# Reshaping a Nanobody Interface on a Sigma Factor Region 4 Domain

The target is an RNA polymerase sigma factor 70 region 4 type 2 domain-containing protein from Ignavibacteriota, and the binder is a nanobody. Residues are numbered sequentially along each chain as shown.

Target sequence: MDYLNISNKELNQLLEKSKEGDSKAFSDLSKTIRDISYSYFLSKHHQKRIINIDDVEDLTNNVYLAFAEQFEIITMLENWLRRVLFLTFIRWYKRNKSKVSVELNESIIAEINPVSESVNIDASTALSVLEKFSEEKQEIVKLRFWGDLKFSEIAEKMNKNEAAVKKMFYRTLNEIKEKLD

Starting nanobody sequence: QVQLQESGGGLVQPGGSLRLSCAASGFTVDDYFMGWFRQAPGKEREFVAASFSGGGATNYADSVKGRFTISTDNAKNTVYLQMNSLNSGDTAVYYCAAVDVLAGPSTRSDKYDYWGQGTQVTVSS

In silico complex, binder last:
């Protein structure tokens, strides 16, 4: 998961360089956006919300195409990408209700954006503050925020107890909120 | 049923300011590219501004950059166009428009799916 190795500051630097015509920066940013998007939709596949793995790839491509068309006018990349990922999934879900056994509801929507709702802060600001935290805390928050992994999936990936991961995630969110106060 | 309703047009002197509103129903403005176009008599409809406020993306025509500001009020499901330093070239009927964010923004009017009825702005000395 290459997106775990790149900071929010680096992502925004790549965006600005891309707007200035730097083709290497655009290529690097495009790869990161594809990796984040693939991880997001793969998580939906593991949760049985997307049954066919080919749809994961198609949805990933759609987000990339939207990014390639819109990058010059994006002012808040983190907000843009989270919103486009969500809308891409929801629009696909509505068109494919007969293929999906789980009805989408307000609680599922709230889960998709837990950082903003849990601490009532802007995602871009939260990710910037996160850079000052331990790598373990950063990984948990990035896997939850960008990867949309359940705490059980994060725990398995990190070889940790699920309850400990959940506790660390919410404690990290509270620490972020305190630093922004 | 999607509806867009513009308001706030009127007569204003050169150098003056005006704020247009576009109230939307049938969808959430935060999920769309919301745009403003204008049409002067005998001319084709031209792009003014667009935003995807839920995702932090905005675009302005060169002729209005620095003078016009697009914004939203999500609680009222309303999009605004603040127009400052108005001149006679800004005289037109202003239209609110919307397009799916995944289709992308466009300066071409034929790419937008939903349209308001328009509001007249007249800049006259």
């Amino acid at each position: 998961m290459d997106y775990l190795n790149i900071s929010n500051k680096e992502l925004n630097q790549l965006l600005e360089k891309s707007k200035e015509g730097d083709s290497k920066a655009f290529s690097d940013l495009s790869k990161t956006i594809r990796d984040i998007s693939y991880s997001y939709f793969l998580s939906k596949h593991h949760q049985k919300r997307i049954i066919n793995i080919d749809d994961v790839e198609d949805l990933t491509n759609n987000v990339y195409l939207a990014f390639a068309e819109q990058f010059e006018i994006i002012t808040m990349l983190e907000n843009w990408l989270r919103r486009v990922l969500f809308l891409t999934f929801i629009r696909w879900y509505k068109r494919n209700k007969s293929k999906v056994s789980v009805e989408l509801n307000e609680s599922i929507i709230a889960e998709i954006n837990p950082v903003s709702e849990s601490v009532n802060i802007d995602a871009s600001t939260a990710l910037s503050v996160l850079e000052k935290f331990s790598e373990e805390k950063q990984e948990i928050v990035k896997l939850r925020f960008w990867g949309d992994l359940k705490f059980s999936e994060i725990a398995e990936k990190m070889n940790k107890n699920e309850a400990a991961v959940k506790k660390m995630f919410y404690r990290t969110l509270n620490e972020i909120k305190e630093k922004l106060d | 049923q999607v509806q867009l309703q513009e308001s706030g047009g009127g007569l204003v002197q050169p150098g003056g300011s005006l704020r247009l509103s576009c109230a939307a129903s049938g969808f959430t403005v935060d999920d769309y590219f919301m745009g403003w176009f204008r049409q002067a008599p005998g001319k084709e409809r031209e792009f003014v501004a667009a935003s995807f406020s839920g995702g932090g993306a905005t675009n302005y025509a060169d002729s209005v950059k620095g003078r016009f500001t697009i914004s939203t009020d999500n609680a009222k499901n309303t999009v605004y166009l603040q127009m400052n330093s108005l001149n006679s070239g800004d005289t037109a009927v202003y239209y609110c428009a919307a397009v799916d964010v995944l289709a992308g923004p466009s300066t071409r009017s034929d790419k937008y799916d939903y349209w308001g009825q328009g509001t007249q702005v007249t800049v006259s000395s």

All structures and binding effects described here were computed, not measured; however plausible, they remain predictions.

## Contacts with Trp80, Gln70 and Ile73

The first mutant carried G55L. Gly55 sits in the binder's CDR2, where its backbone hydrogen-bonded with the backbone of the target's Trp80. The substitution was predicted to be strongly deleterious, and the starting design remained the current lead. Leu55 could not be placed reliably against the target. A likely reason is size: glycine has no side chain, and leucine's may not have fitted there.

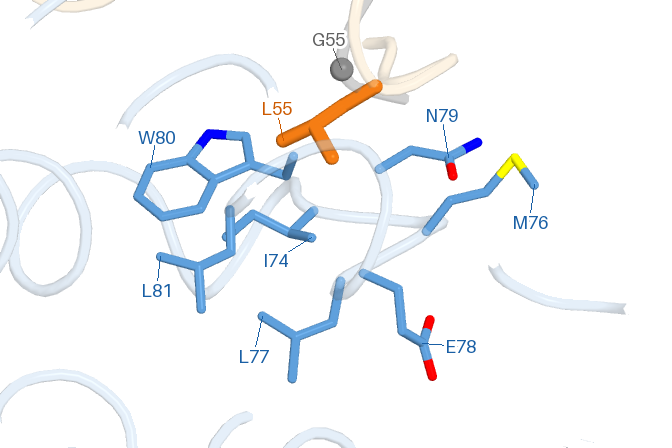
Close-up of G55L laid onto the earlier design's pose, with the old side chain in gray, the new one in orange and target residues, including Trp80 and Met76, in blue. Here and below, any dashes link polar atoms that lie close in one sampled model; the text counts only contacts that most of the models share.

The next mutant tested G104S in CDR3. Gly104 made only slight contact with the target's Gln70. The substitution was predicted to be neutral, and it was not carried forward. Ser104 grazed Glu69 as well as Gln70, probably too lightly to matter.

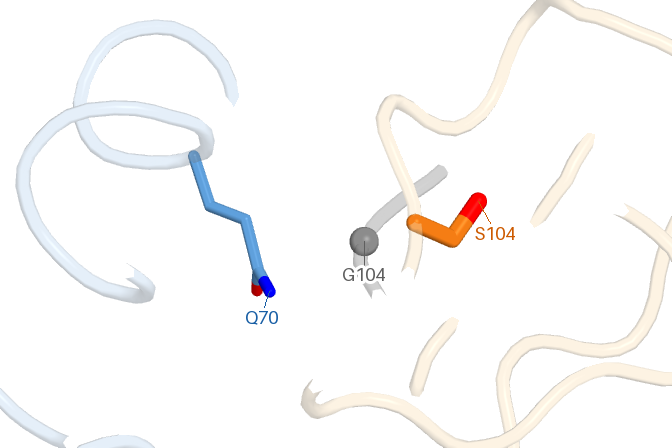
Close-up of G104S beside the target's Gln70.

F33M changed CDR1, where the binder's Phe33 lay against the target's Gln70 and Ile73. The mutant scored level with the current lead in the predictions, so Phe33 stayed. Met33 touched the same two residues more lightly, while the binder's Pro105 picked up contact with Glu69. Both side chains are nonpolar, which may be why the exchange was tolerated.

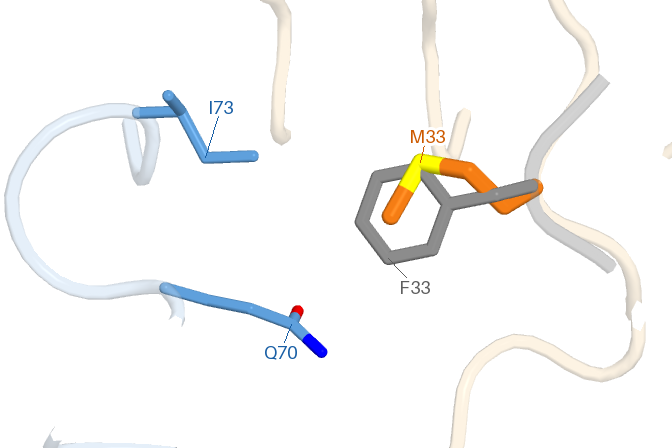
Close-up of F33M, with the target's Gln70 and Ile73.

## The Arg83 and Arg91 side

Two CDR2 substitutions came together in the next mutant: F52E and G55W. Phe52 rested against the target's Trp80, Arg83 and Leu87, and Gly55 held its backbone hydrogen bond with Trp80. The pair made a far poorer predicted binder and was dropped. Neither new residue had a dependable placement. Glutamate gives up the nonpolar surface that faced Trp80 and Leu87, and tryptophan adds great bulk, but this mutant cannot show which change did the damage.

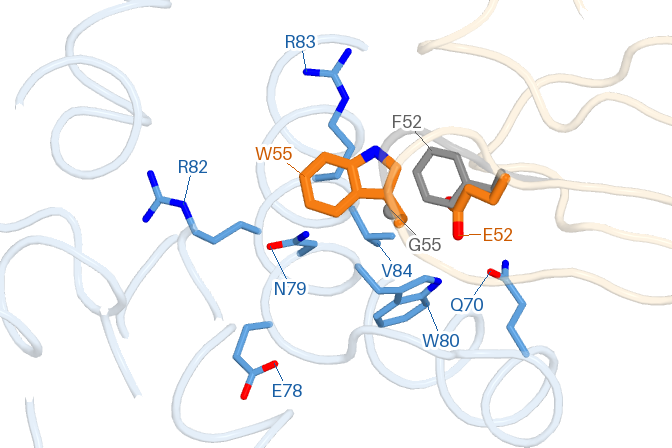
Close-up of F52E and G55W laid onto the earlier design's pose, with target residues including Trp80 and Arg83.

L102E moved to CDR3, where the binder's Leu102 lay against the target's Arg91. On charge alone, a glutamate near an arginine might look attractive. The mutant nevertheless scored far below the current lead in the predictions, and Leu102 was kept. Glu102 had no reliable placement, so no new contacts can be read. Losing leucine's nonpolar surface may have cost more than the opposite charge could repay.

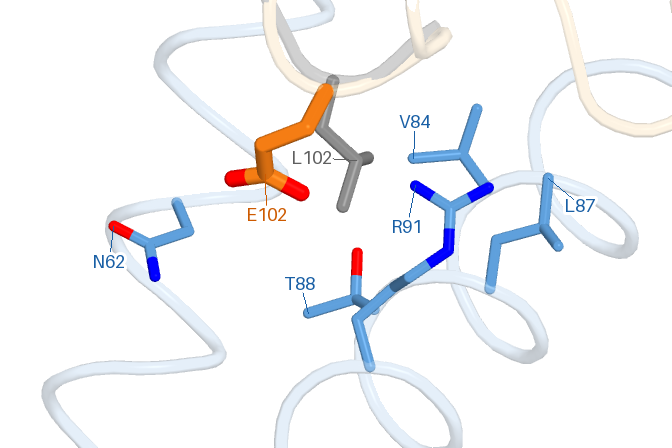
Close-up of L102E laid onto the earlier design's pose, with target residues including Arg91, Thr88 and Leu87.

D100Y was also in CDR3. The binder's Asp100 formed a salt bridge with the target's Arg91. The substitution was predicted to be harmful, by a plain margin, and was rejected. Tyr100 still lay against Arg91, and the neighboring Val101 gained contact with Leu87. These contacts apparently did not make up for the lost pairing of opposite charges.

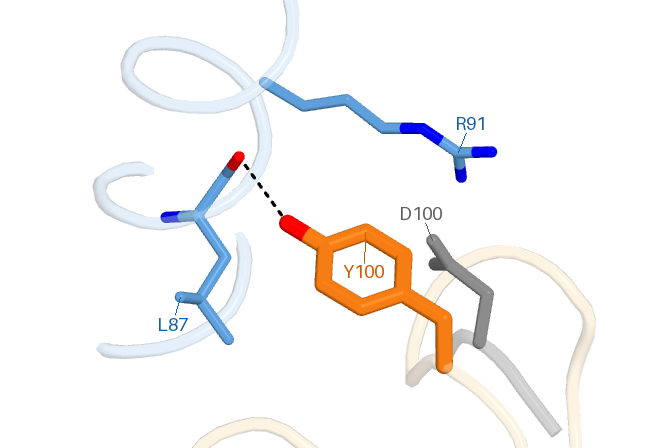
Close-up of D100Y, with the target's Leu87 and Arg91.

D30N removed a negative charge from CDR1. In the current lead, the binder's Asp30 was near the target's Arg83 but touched it only slightly. The substitution was predicted to be harmless, bringing no gain, so Asp30 remained. Asn30 kept no lasting contact with the target. With so little contact at stake, there was probably little to lose.

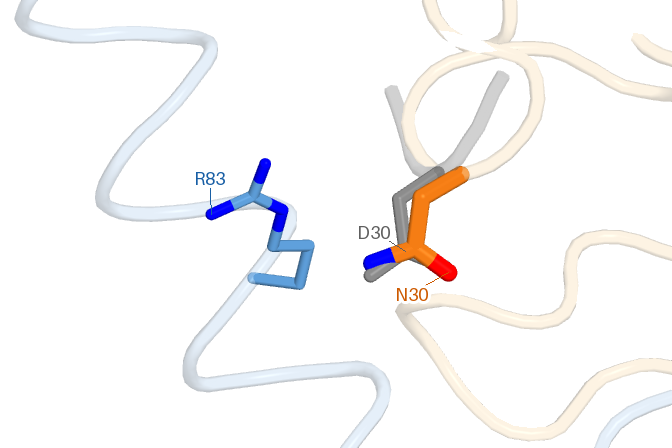
Close-up of D30N near the target's Arg83.

## The CDR2 edge along Ile73, Thr75 and Met76

T58I replaced a polar CDR2 residue with a nonpolar one. The binder's Thr58 shared a backbone-to-backbone hydrogen bond with the target's Ile73. The mutant was a better predicted binder by a plain margin and became the current lead. Ile58 kept the same backbone bond, with no new contact of its own, so the contacts do not explain the gain.

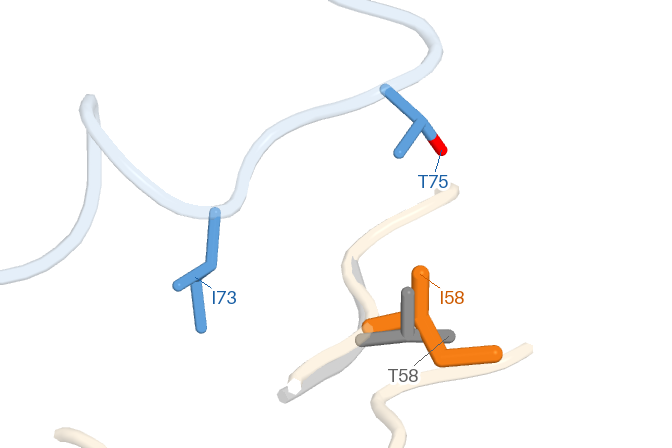
Close-up of T58I, with the target's Ile73 and Thr75.

G56S was built on that lead. The backbone of the binder's Gly56 hydrogen-bonded with the target's Thr75 and Met76. The substitution was predicted to be beneficial, again plainly, and Ser56 was carried forward. Its backbone bonds survived, and the residue now also lay against Met76, Asn79 and Trp80. The added contact from a small side chain is a reasonable explanation.

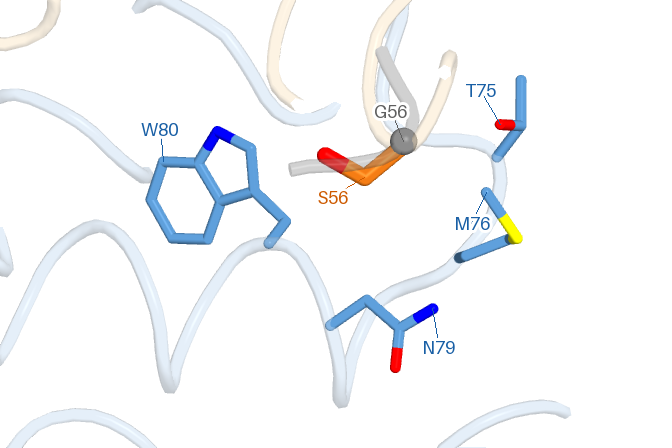
Close-up of G56S, with the target's Thr75, Met76, Asn79 and Trp80.

The following mutant combined S56G, which restored the earlier glycine, with N59L. Ser56 had the contacts just described, and the binder's Asn59 lay against the target's Ile73. Together the substitutions were predicted to be strongly deleterious, and the current lead stood. Gly56 kept its backbone bonds but lost the side-chain contacts, while Leu59 still met Ile73. Elsewhere, Asp30 lost a salt bridge with Arg83 that the lead had formed, Ser53 lost contact with Arg83, and Gly55 exchanged a backbone hydrogen bond to Thr75 for one with Trp80. Undoing G56S should carry a cost, given its earlier gain; how much N59L added is uncertain.

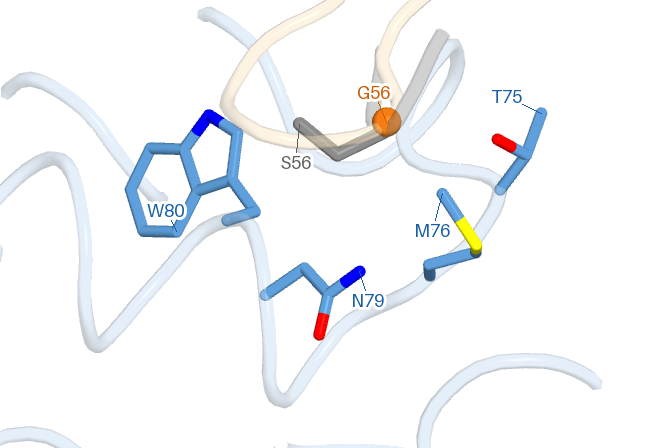
Close-up of S56G, with the target's Thr75, Met76, Asn79 and Trp80.

A57Q came next. The binder's Ala57, in the middle of this CDR2 stretch, sat against the target's Ile73. The mutant was a far poorer predicted binder, and Ala57 was retained. Gln57 could not be positioned with confidence. It is larger and more polar than alanine, and either property may suit a place beside isoleucine badly.

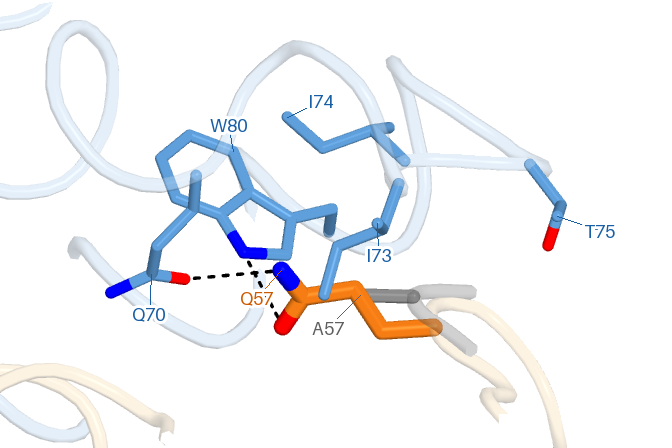
Close-up of A57Q, with target residues including Ile73 and Trp80.

## From CDR2 across to CDR3

S53G and G104S were then tried together. In the current lead, the binder's Ser53 lay against the target's Arg83, and Gly104 lightly touched Glu69 and Gln70. The pair was predicted to be neutral and was not adopted. Ser104 gained a hydrogen bond to Glu69, but Gly53 touched Arg83 only slightly, Asp30 lost its salt bridge with Arg83, and Pro105 lost contact with Ile73. Gains and losses may have offset each other, though the separate effects cannot be told apart.

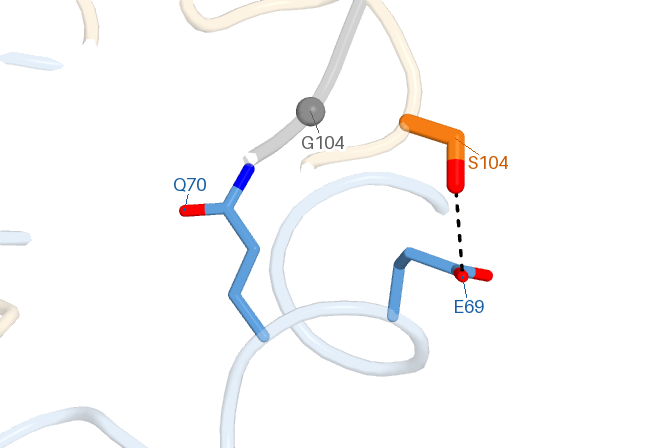
Close-up of G104S, with the target's Glu69 and Gln70.

N59S tested a smaller polar residue in CDR2, where the binder's Asn59 lay against the target's Ile73. Its predicted score was about the same as the current lead's, so Asn59 stayed. Ser59 maintained the Ile73 contact, although the binder's Leu102 lost one with Thr88. Retaining the local contact probably helped keep the change harmless.

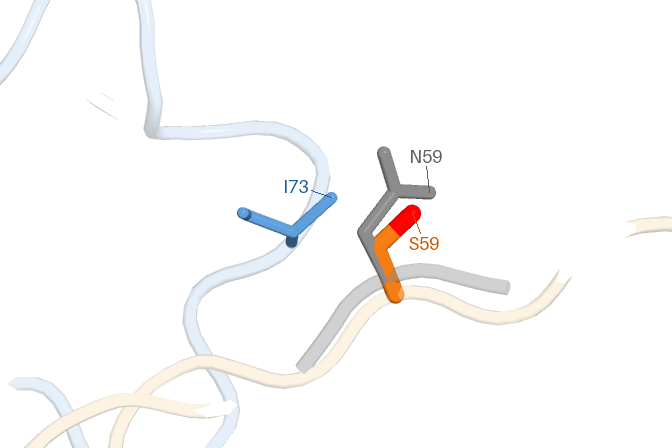
Close-up of N59S beside the target's Ile73.

F52R put a positive charge at a CDR2 position where Phe52 touched the target's Trp80, Arg83, Val84 and Leu87. The substitution was predicted to be severely harmful, and Phe52 was kept. Arg52 had no trustworthy placement. Arginine lacks phenylalanine's aromatic ring and brings a positive charge close to Arg83, a likely source of repulsion.

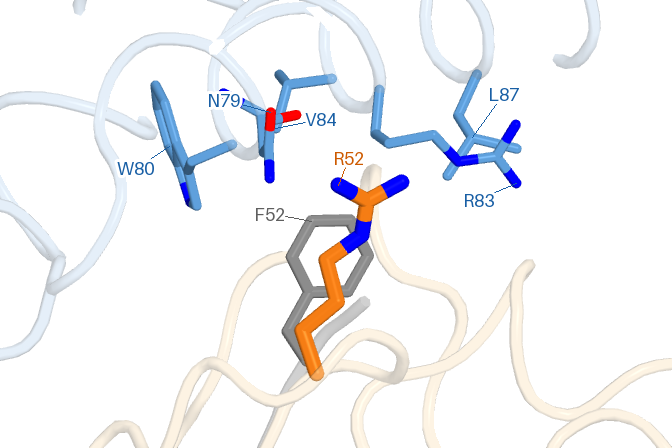
Close-up of F52R laid onto the earlier design's pose, with target residues including Trp80, Arg83 and Leu87.

V99G and G104S formed the next CDR3 pair. The binder's Val99 had no lasting contact with the target, and Gly104 only brushed Glu69 and Gln70. The mutant scored plainly above the current lead in the predictions, and both substitutions were carried forward. Gly99 still made no lasting contact, but Ser104 hydrogen-bonded to Glu69 and Gln70 and lay against both. Val101 gained contact with Val84, while Phe33 and Pro105 lost contact with Gln70 and Pro105 also left Ile73. Serine's polar contacts may have helped, but the credit cannot be divided between the two changes.

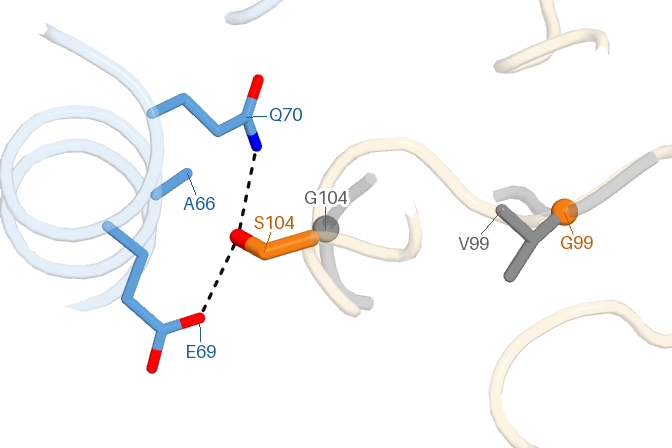
Close-up of V99G and G104S, with the target's Ala66, Glu69 and Gln70.

That mutant was the overall best. It combined T58I, G56S, V99G and G104S, and it was predicted to bind far better than the starting design, with a confidently modelled interface.

Final nanobody sequence: QVQLQESGGGLVQPGGSLRLSCAASGFTVDDYFMGWFRQAPGKEREFVAASFSGGSAINYADSVKGRFTISTDNAKNTVYLQMNSLNSGDTAVYYCAAGDVLASPSTRSDKYDYWGQGTQVTVSS

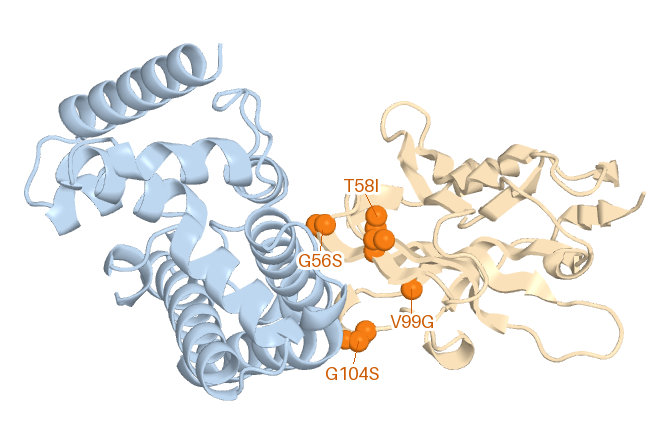
The whole final complex, with the target in pale blue, the binder in pale orange and side chains that differ from the start shown as orange spheres.

## What this target wants from a binder

The predictions favor a nonpolar CDR2 core. Phe52 meets Trp80, Val84 and Leu87 beside Arg83; arginine failed there alone, as did glutamate when paired with G55W. Position 57 favors small alanine over glutamine. Gly55 is best left alone: leucine failed, as did tryptophan in the pair with F52E.

Along the CDR2 edge, serine at 56 and isoleucine at 58 are favored, though the benefit of isoleucine is unexplained. Position 59 accepts asparagine or serine, while leucine remains unresolved because it was tested only alongside S56G.

The target's arginines favor acidic partners in particular places. Asp100 pairs with Arg91, and tyrosine was a poorer substitute. Asp31 pairs with Arg83 but was never varied. Asp30 also does so in the final model, yet its one substitution was neutral in the starting design, where the contact was slight. Acid is not welcome everywhere near arginine: position 102 favors leucine over glutamate.

Phe33 could become methionine without predicted harm in the starting design. Ser104 suits polar Glu69 and Gln70, but showed a gain only alongside V99G. Above all, the predictions advise against charge at 52, acid at 102 and added bulk at 55 or 57.